# Lab notebook: a minibinder for heat shock protein 15

The target is heat shock protein 15.

Target sequence: MSKSLENDAVETMRIDKWLWAARFFKTRSIAKAAIEGGKVHHNNERVKVSKEIRVGMELIIQQGFDKKTVVVKALSNTRGPAPVAQQLYEETEVSIARRELIASQRKLHNLARPDHRPSKKDRRQINRFKQDNDQHWSYGDE

Starting binder, 64 residues: MTEEEYRELQRELQRIMDALDELQDRVERLAGPEYRRYLEIFFGPPQNALDRAFDLVERAYRAQ

This is the structural model for those sequences.
Amino acid sequence: MSKSLENDAVETMRIDKWLWAARFFKTRSIAKAAIEGGKVHHNNERVKVSKEIRVGMELIIQQGFDKKTVVVKALSNTRGPAPVAQQLYEETEVSIARRELIASQRKLHNLARPDHRPSKKDRRQINRFKQDNDQHWSYGDE
Amino acid sequence: MTEEEYRELQRELQRIMDALDELQDRVERLAGPEYRRYLEIFFGPPQNALDRAFDLVERAYRAQ
């Protein structure tokens, strides 16, 4: 039994720290919450925050409505710039294609429903109408 | 910016990010589980700001 530990000792690290280092989640706390919320799977089972990962593992990671299937290529306890973080994993080609298809379907849905909010010009039009009645308000009075 | 200046900025940002992460681990350990939800409130914004700084330095260097 103890001999297998010596030969089977593969470098591993905490999954929440790796997800953060690889820039799948913006903070450690968000990564932990995503794991606890069932957003991360290995072998079609949700992982626990205590799960340790190693190079070669395949993970399914949900970020909003996107699901990414990635293979762990390297381990790092530190979070660096995006090009460095991208070297820690490789997204599968099927995963990329699926995300692109879903993104196209969402774009078509958004075009069918107007995304509308008041602009700064709309607020200025209101202020100008009020100014005609009140007279002295302007941006320069501050 | 020069490649040397770029590398220096990256190292400085990395040092700060690593220190922030180490501090977060220490606070989580010492404050206990009932304070875990406050970790995002206090440590999230600084980490996001450092991410943006990494991205800005990268983009500025690449634009040359």
């Amino acid at each position: 039994m103890s001999k297998s530990l010596e030969n089977d000792a593969v470098e591993t690290m905490r999954i929440d720290k790796w997800l953060w280092a690889a820039r799948f989640f913006k903070t450690r706390s968000i990564a932990k919450a995503a794991i606890e919320g069932g957003k991360v799977h290995h072998n079609n089972e949700r992982v626990k925050v205590s799960k340790e990962i190693r190079v070669g593992m395949e993970l399914i990671i949900q970020q909003g409505f996107d699901k990414k299937t990635v293979v762990v290529k390297a381990l790092s306890n530190t979070r660096g710039p995006a090009p460095v973080a991208q070297q820690l994993y490789e997204e599968t080609e099927v995963s990329i294609a699926r995300r692109e298809l879903i993104a196209s379907q969402r774009k078509l849905h958004n075009l069918a429903r107007p995304d509308h909010r008041p602009s700064k010009k709309d607020r200025r039009q209101i202020n100008r109408f009020k100014q005609d009645n009140d007279q002295h308000w302007s941006y320069g009075d501050e | 910016m020069t490649e040397e200046e770029y590398r220096e900025l990256q190292r400085e940002l990395q040092r700060i990010m690593d220190a922030l992460d180490e501090l977060q681990d220490r606070v989580e350990r010492l404050a206990g589980p009932e304070y875990r939800r406050y970790l995002e409130i206090f440590f999230g914004p600084p980490q996001n700001a450092l991410d943006r700084a990494f991205d800005l330095v990268e983009r500025a260097y690449r634009a040359q």

All structures and binding changes here come from computation; nothing has been measured at the bench.

## Round 1: D21L and D25E

Both replacements sit in the binder's first helix, and the baseline is the starting design. The D21L, D25E form of the binder is predicted to grip the target less tightly. Neither it nor the baseline settles into a docked pose the model trusts, so no contacts explain the drop. D21L does swap a charged side chain for a greasy one, while D25E keeps the charge and adds length. The starting design stays the baseline.

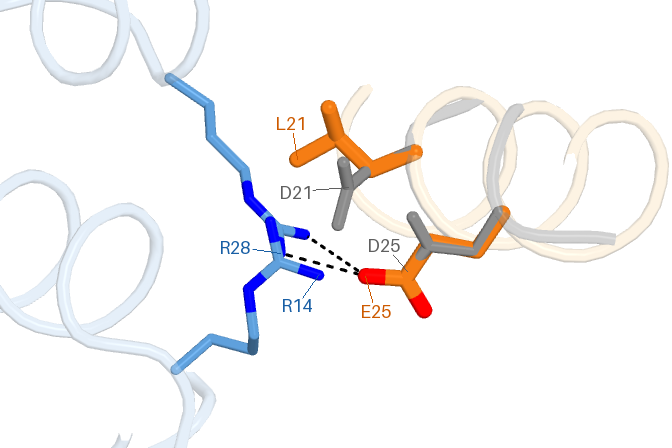
D21L and D25E near the target's Arg14 and Arg28, with old side chains gray, new ones orange and target residues blue. Throughout, dashed lines are the polar contacts of just the one model drawn; a bond that most other predictions lack is treated as absent in the text.

## Round 2: N48T and D51E

These replacements fall in the second helix, again on the starting design. With N48T and D51E, the binder appears, by prediction, to bind the target less tightly. Once more there is no trustworthy pose before or after, so the contacts are silent on why. Both changes are modest: a smaller polar side chain at 48, and a longer acid at 51. The baseline is unchanged.

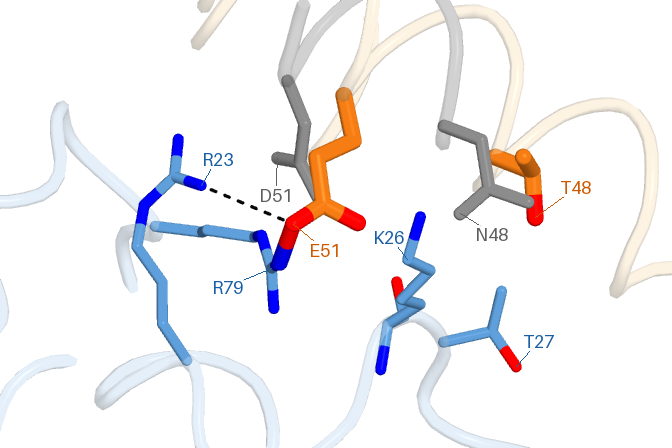
N48T and D51E beside the target's Arg23, Lys26, Thr27 and Arg79.

## Round 3: D18N and D25E

D25E returns, now paired with D18N one helix turn or so from it, on the starting design. What this variant does to binding, relative to the baseline, is improve it by a large predicted margin. A trusted pose now appears. The binder's Asn18 rests against the target's Thr78, while Glu25 lies along Arg28 and forms a salt bridge with Lys32. An acid facing two basic residues probably helps, but the pair was changed together, so neither replacement earns the credit alone. This design becomes the baseline.

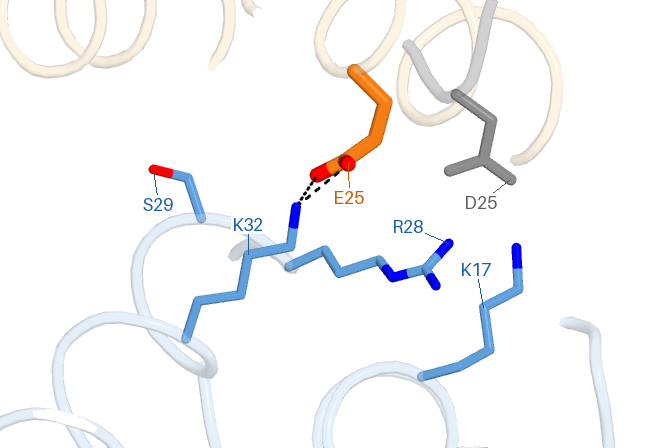
D25E near the target's Lys17, Arg28, Ser29 and Lys32.

## Round 4: M17L and E25K

Both positions are in the first helix of the new baseline. Mutant: M17L, E25K; predicted classification: strongly affinity-reducing. In the baseline, Met17 packs against the target's Trp20 and Arg79, and Glu25 pairs with Lys32. The variant has no reliable pose. A likely reason is charge: Lys25 would face the target's Arg28 and Lys32, like against like. The part played by M17L can't be separated. The baseline stands.

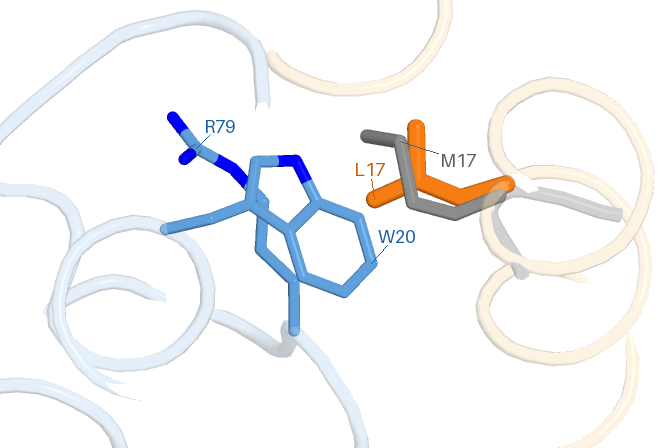
M17L, laid onto the earlier design's pose, near the target's Trp20 and Arg79.

## Round 5: Y6F and E25L

Y6F removes a hydroxyl near the start of the first helix; E25L removes the acid further along. After Y6F and E25L, the binder is predicted to hold on to the target far more loosely than the baseline does. Tyr6 only grazes the target's Pro81, whereas Glu25 has its salt bridge to Lys32 to lose. That loss may matter more, though the pairing leaves it unproven, and the model finds no dependable pose to inspect. The baseline stands.

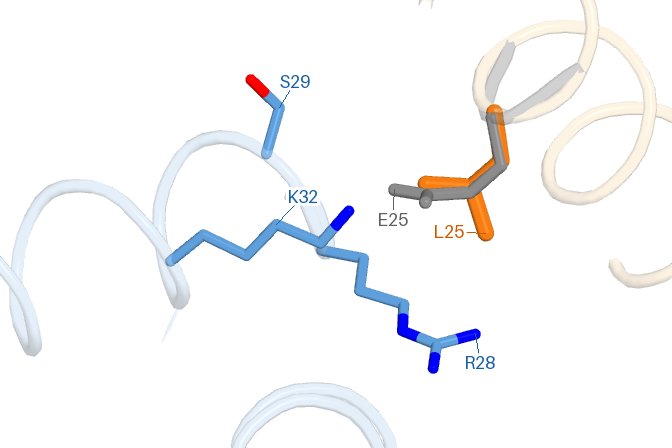
E25L, laid onto the earlier design's pose, near the target's Arg28, Ser29 and Lys32.

## Round 6: F54D and D55R

These neighbors lie in the second helix. The F54D, D55R form of the binder is predicted to grip the target far less tightly. In the baseline, Phe54 covers the target's Arg79, Gly80 and Pro81, and Asp55 makes a salt bridge with Arg23. The docked pose is lost in the variant. Arg55 would set a positive charge against Arg23, which plausibly hurts; what Asp54 contributes is unclear. The baseline stands.

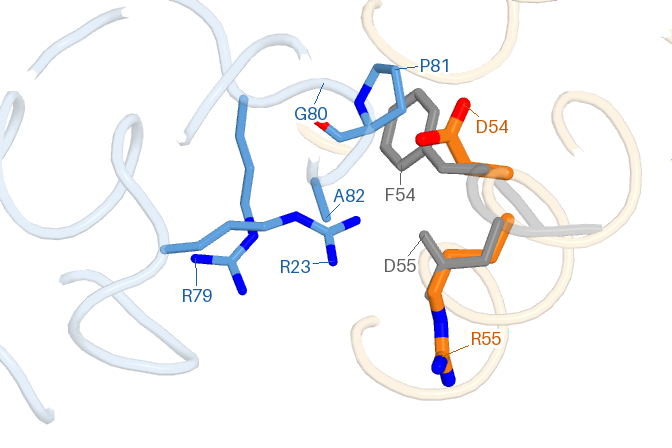
F54D and D55R, laid onto the earlier design's pose, near the target's Arg23, Arg79, Gly80, Pro81 and Ala82.

## Round 7: M17Q and E25L

Position 17 now takes a polar side chain, and Leu25 comes back with it. With M17Q and E25L, the binder appears, by prediction, to bind the target far less tightly. Met17 had been lying against the target's Trp20 and Arg79, and Glu25 had been bridging to Lys32. Gln17 is less suited than Met to an aromatic surface, and Leu25 has no charge to offer, so either could contribute. No credible pose remains to tell them apart. The baseline stands.

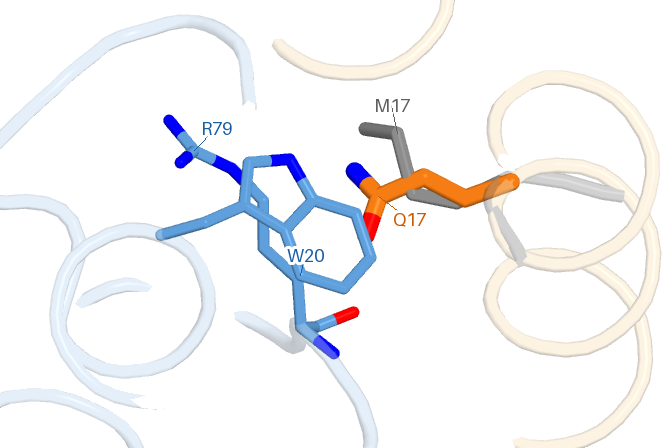
M17Q, laid onto the earlier design's pose, near the target's Trp20 and Arg79.

## Round 8: N18D and E40D

N18D restores the starting residue in helix 1; E40D shortens an acid in helix 2. What this variant does to binding, relative to the baseline, is reduce it, by a large predicted margin. Glu40 hydrogen-bonds to the target's Thr27 and also packs on Ile30. Asp keeps the charge but is one carbon shorter, so it may not reach both. Asn18, which touches Thr78, changes too, and the variant's pose is not one to trust. The baseline stands.

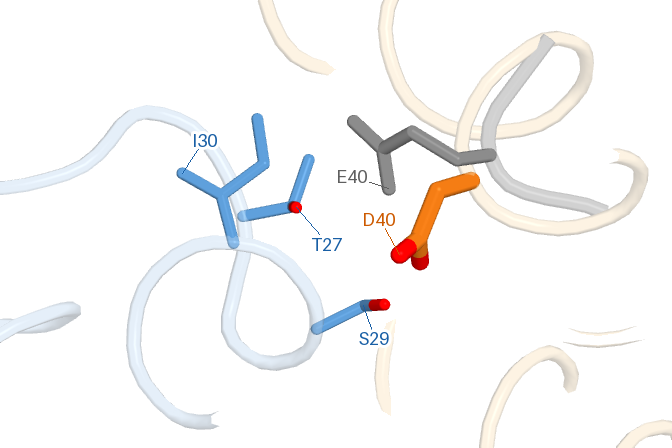
E40D, laid onto the earlier design's pose, near the target's Thr27, Ser29 and Ile30.

## Round 9: Q24H and E58H

One histidine enters each helix. Mutant: Q24H, E58H; predicted classification: affinity-enhancing. Gln24 had only light contact with the target's Thr27 and Ser29; His24 packs on Thr27. Glu58 had leaned on Pro83, and His58 covers both Pro81 and Pro83. An aromatic ring probably suits those prolines better than an acid does. Elsewhere, the binder's Glu28 gains a hydrogen bond to Ser29, and Asp55 gains one to the backbone of Ala82. The two histidines share the credit, and this design becomes the baseline.

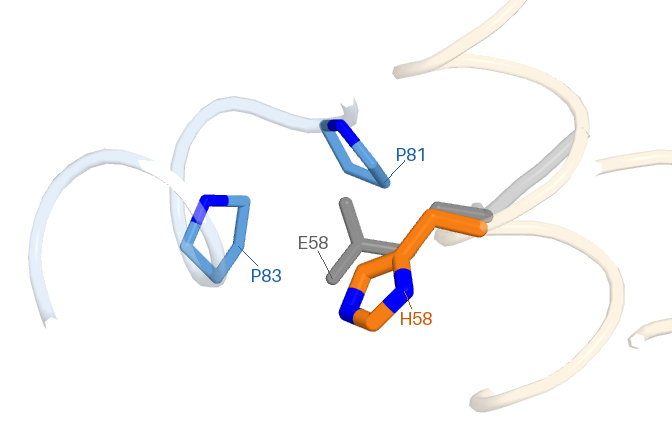
E58H near the target's Pro81 and Pro83.

## Round 10: Q14K and F54S

Q14K puts a positive charge in helix 1, and F54S trims a large ring in helix 2. After Q14K and F54S, the binder is predicted to hold on to the target more tightly than the baseline does. The contacts explain this poorly. Lys14 packs on the target's Thr78 just as Gln14 did, while Ser54 keeps only a light touch on Arg23, Gly80 and Pro81 where Phe54 had packed. One gain is visible: Asn18 now hydrogen-bonds to the backbone of Asn77. The pair becomes part of the baseline.

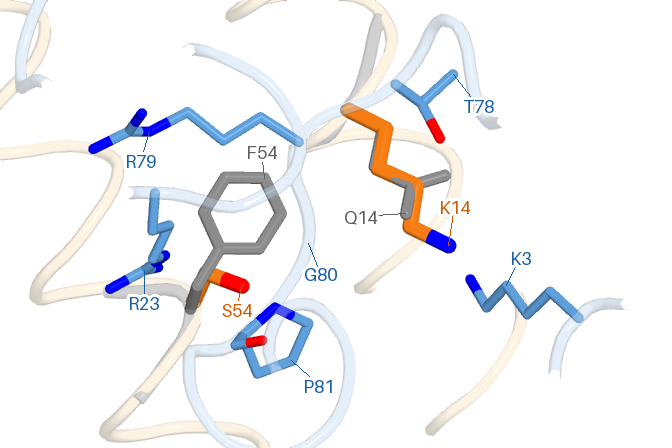
Q14K and F54S, with the old binder laid onto the new pose, near the target's Lys3, Arg23, Thr78, Arg79, Gly80 and Pro81.

## Round 11: H24K and R52K

H24K trades a ring for a flexible charged chain; R52K swaps one basic residue for another. The H24K, R52K form of the binder is predicted to grip the target far less tightly. His24 packs on the target's Thr27, while Arg52 has no lasting contact to lose. Position 24 is therefore the likelier culprit, perhaps because Lys24 adds positive charge beside a target stretch that already holds Lys26 and Arg28. The variant has no firm pose to confirm it. The baseline stands.

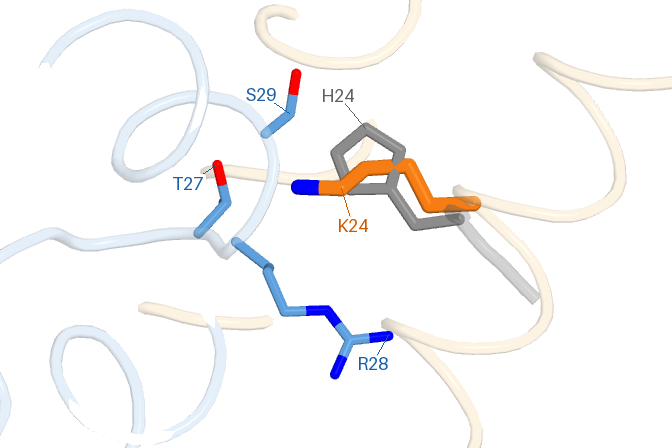
H24K, laid onto the earlier design's pose, near the target's Thr27, Arg28 and Ser29.

## Round 12: E25D and D51N

E25D shortens the acid in helix 1, and D51N neutralizes one in helix 2. With E25D and D51N, the binder appears, by prediction, to bind the target far less tightly. Glu25 now bridges to both Arg28 and Lys32 of the target, and Asp51 to Arg23 and Arg79. Asn51 is uncharged and can form no salt bridge, a plausible cause; the shorter Asp25 may add to it. The model offers no solid pose. The baseline stands.

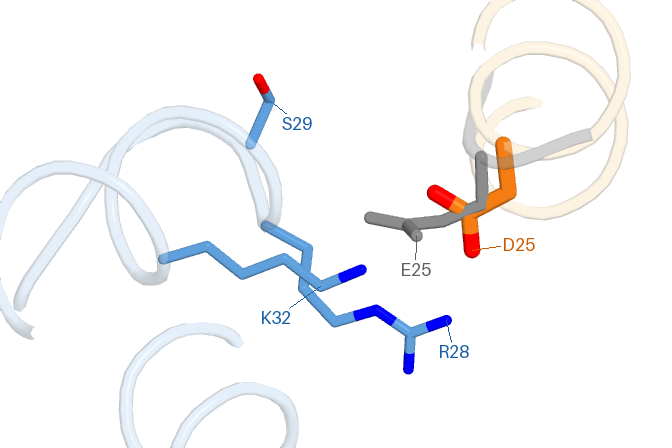
E25D, laid onto the earlier design's pose, near the target's Arg28, Ser29 and Lys32.

## Round 13: G44S and D55M

Both replacements are in helix 2. What this variant does to binding, relative to the baseline, is reduce it, by a large predicted margin. Gly44 only brushes the target's Thr27. Asp55 does more, with a salt bridge to Arg23 and a hydrogen bond to the backbone of Ala82. Met55 can make neither, which probably weighs heavily, though G44S is not cleared. The pose is again uncertain. The baseline stands.

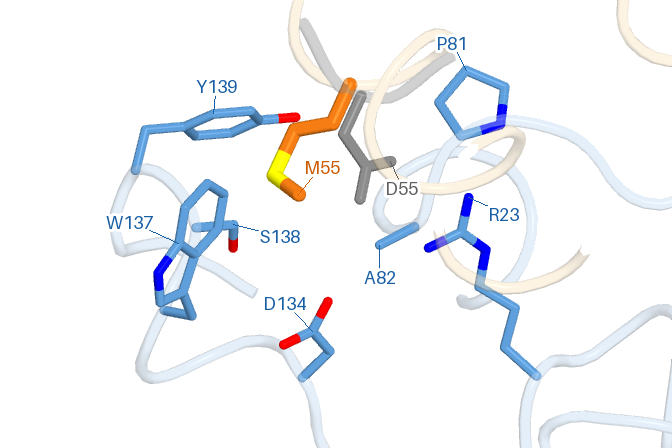
D55M, laid onto the earlier design's pose, near the target's Arg23, Pro81, Ala82, Asp134, Trp137, Ser138 and Tyr139.

## Round 14: H58Y and R59F

Two aromatics go in near the end of helix 2. Mutant: H58Y, R59F; predicted classification: affinity-neutral. Tyr58 keeps His58's packing on the target's Pro81 and Pro83 and adds Val84. Phe59 packs on Pro83, where Arg59 had no steady contact. More contact brings no predicted gain, perhaps because the histidine already covers the prolines well enough. The baseline stands.

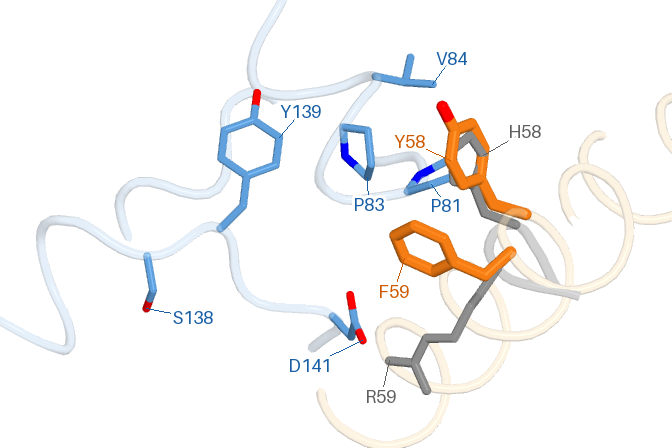
H58Y and R59F near the target's Pro81, Pro83, Val84, Ser138, Tyr139 and Asp141.

## Round 15: N18Q and E25I

N18Q lengthens an amide, and E25I replaces the acid with a branched greasy chain. After N18Q and E25I, the binder is predicted to hold on to the target about as tightly as the baseline does. That is surprising on the contacts. Asn18's hydrogen bond to the backbone of Asn77 goes, as do Glu25's salt bridges and the binder's Gln47 hydrogen bond to Trp20. Ile25 still packs on Arg28 and adds Ser29, which may compensate in part. The baseline stands.

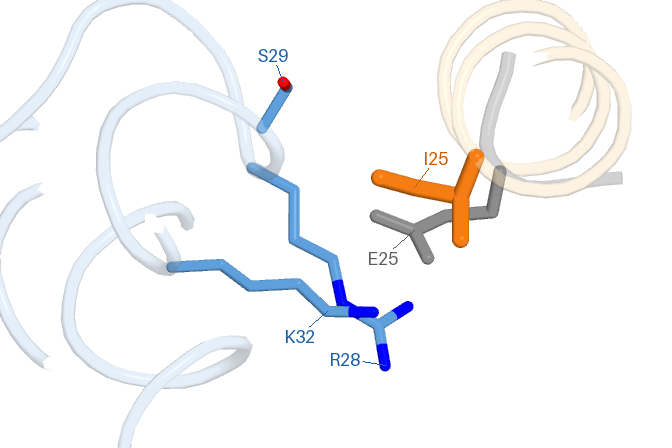
E25I near the target's Arg28, Ser29 and Lys32.

## Round 16: G44Y and D51W

Two large aromatics replace small residues in helix 2. The G44Y, D51W form of the binder is predicted to grip the target far less tightly. Asp51 has salt bridges to the target's Arg23 and Arg79, and its backbone hydrogen-bonds to Arg23. Trp51 carries no charge to pair with those arginines, and Tyr44 is bulky where Gly44 sits close to Thr27. Either could be to blame, and no pose holds up well enough to decide. The baseline stands.

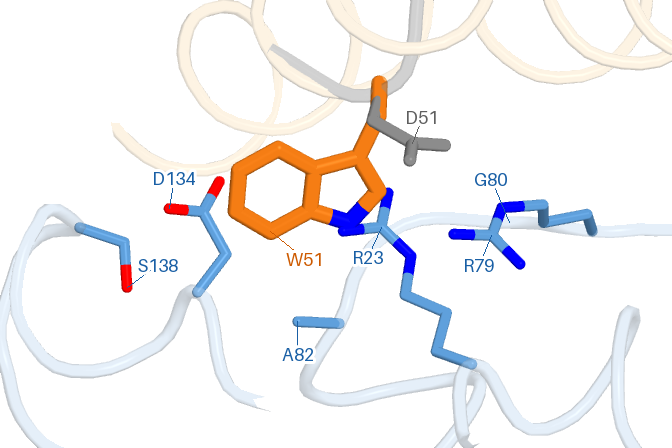
D51W, laid onto the earlier design's pose, near the target's Arg23, Arg79, Gly80, Ala82, Asp134 and Ser138.

## Round 17: K14Y and E40V

K14Y brings a ring to helix 1, and E40V removes an acid from helix 2. With K14Y and E40V, the binder appears, by prediction, to bind the target far less tightly. Tyr14 still packs on the target's Thr78 and reaches Gly80, so contact there isn't lacking. Val40 keeps Ile30 but loses the hydrogen bond to Thr27, since its side chain is nonpolar; that is the likelier cost. Asn18's bond to Asn77 also disappears. The baseline stands.

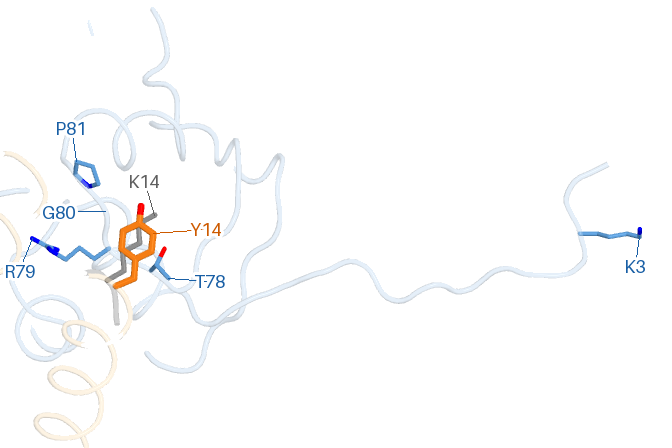
K14Y near the target's Lys3, Thr78, Arg79, Gly80 and Pro81.

## The design that remains

The best design overall is the one from the Q14K, F54S round. It carries Q14K, D18N, Q24H, D25E, F54S and E58H, and is predicted to bind far better than the start.

Final binder sequence: MTEEEYRELQRELKRIMNALDELHERVERLAGPEYRRYLEIFFGPPQNALDRASDLVHRAYRAQ

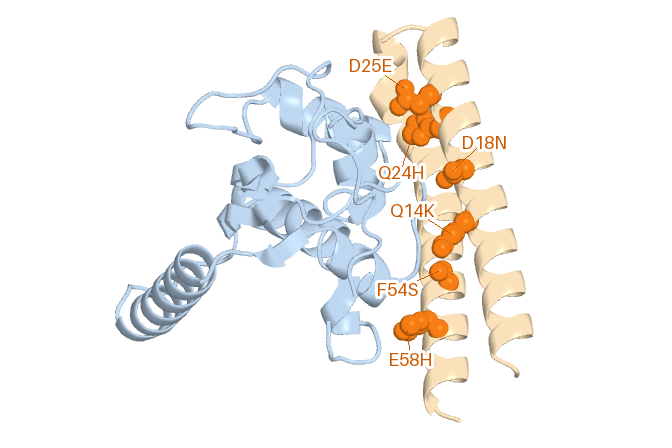
The whole final complex, target pale blue and binder pale orange, with side chains that differ from the start as orange spheres.

## What this target wants from a binder

The predictions favor acids facing the target's basic patch. Asp51 and Asp55 serve Arg23, and every replacement tried at either position ranks lower, though always with a partner. Asp21 pairs with Lys17 and Arg28 in the final pose; its one replacement, also paired, ranks lower. Glu40 seems to need both its length and its polar end, for Thr27 and Ile30. Position 25 is looser: Glu works well and Ile is tolerated in one pairing, while Lys, Leu and Asp all appear in variants that fare much worse.

Met17 suits Trp20 and Arg79 better than Leu or Gln, as far as paired changes can show. An aromatic side chain at 58 fits Pro81 and Pro83, with His and Tyr about equal. His24 is favored over Lys against Thr27. At 18, Asn looks useful but Gln may do as well, and at 54 a large ring is not required.

What the predictions advise against is positive charge near Arg23, Arg28 and Lys32, loss of the acids at 51 and 55, and, more tentatively, any side chain at Gly44. Added contact alone is no promise of tighter predicted binding.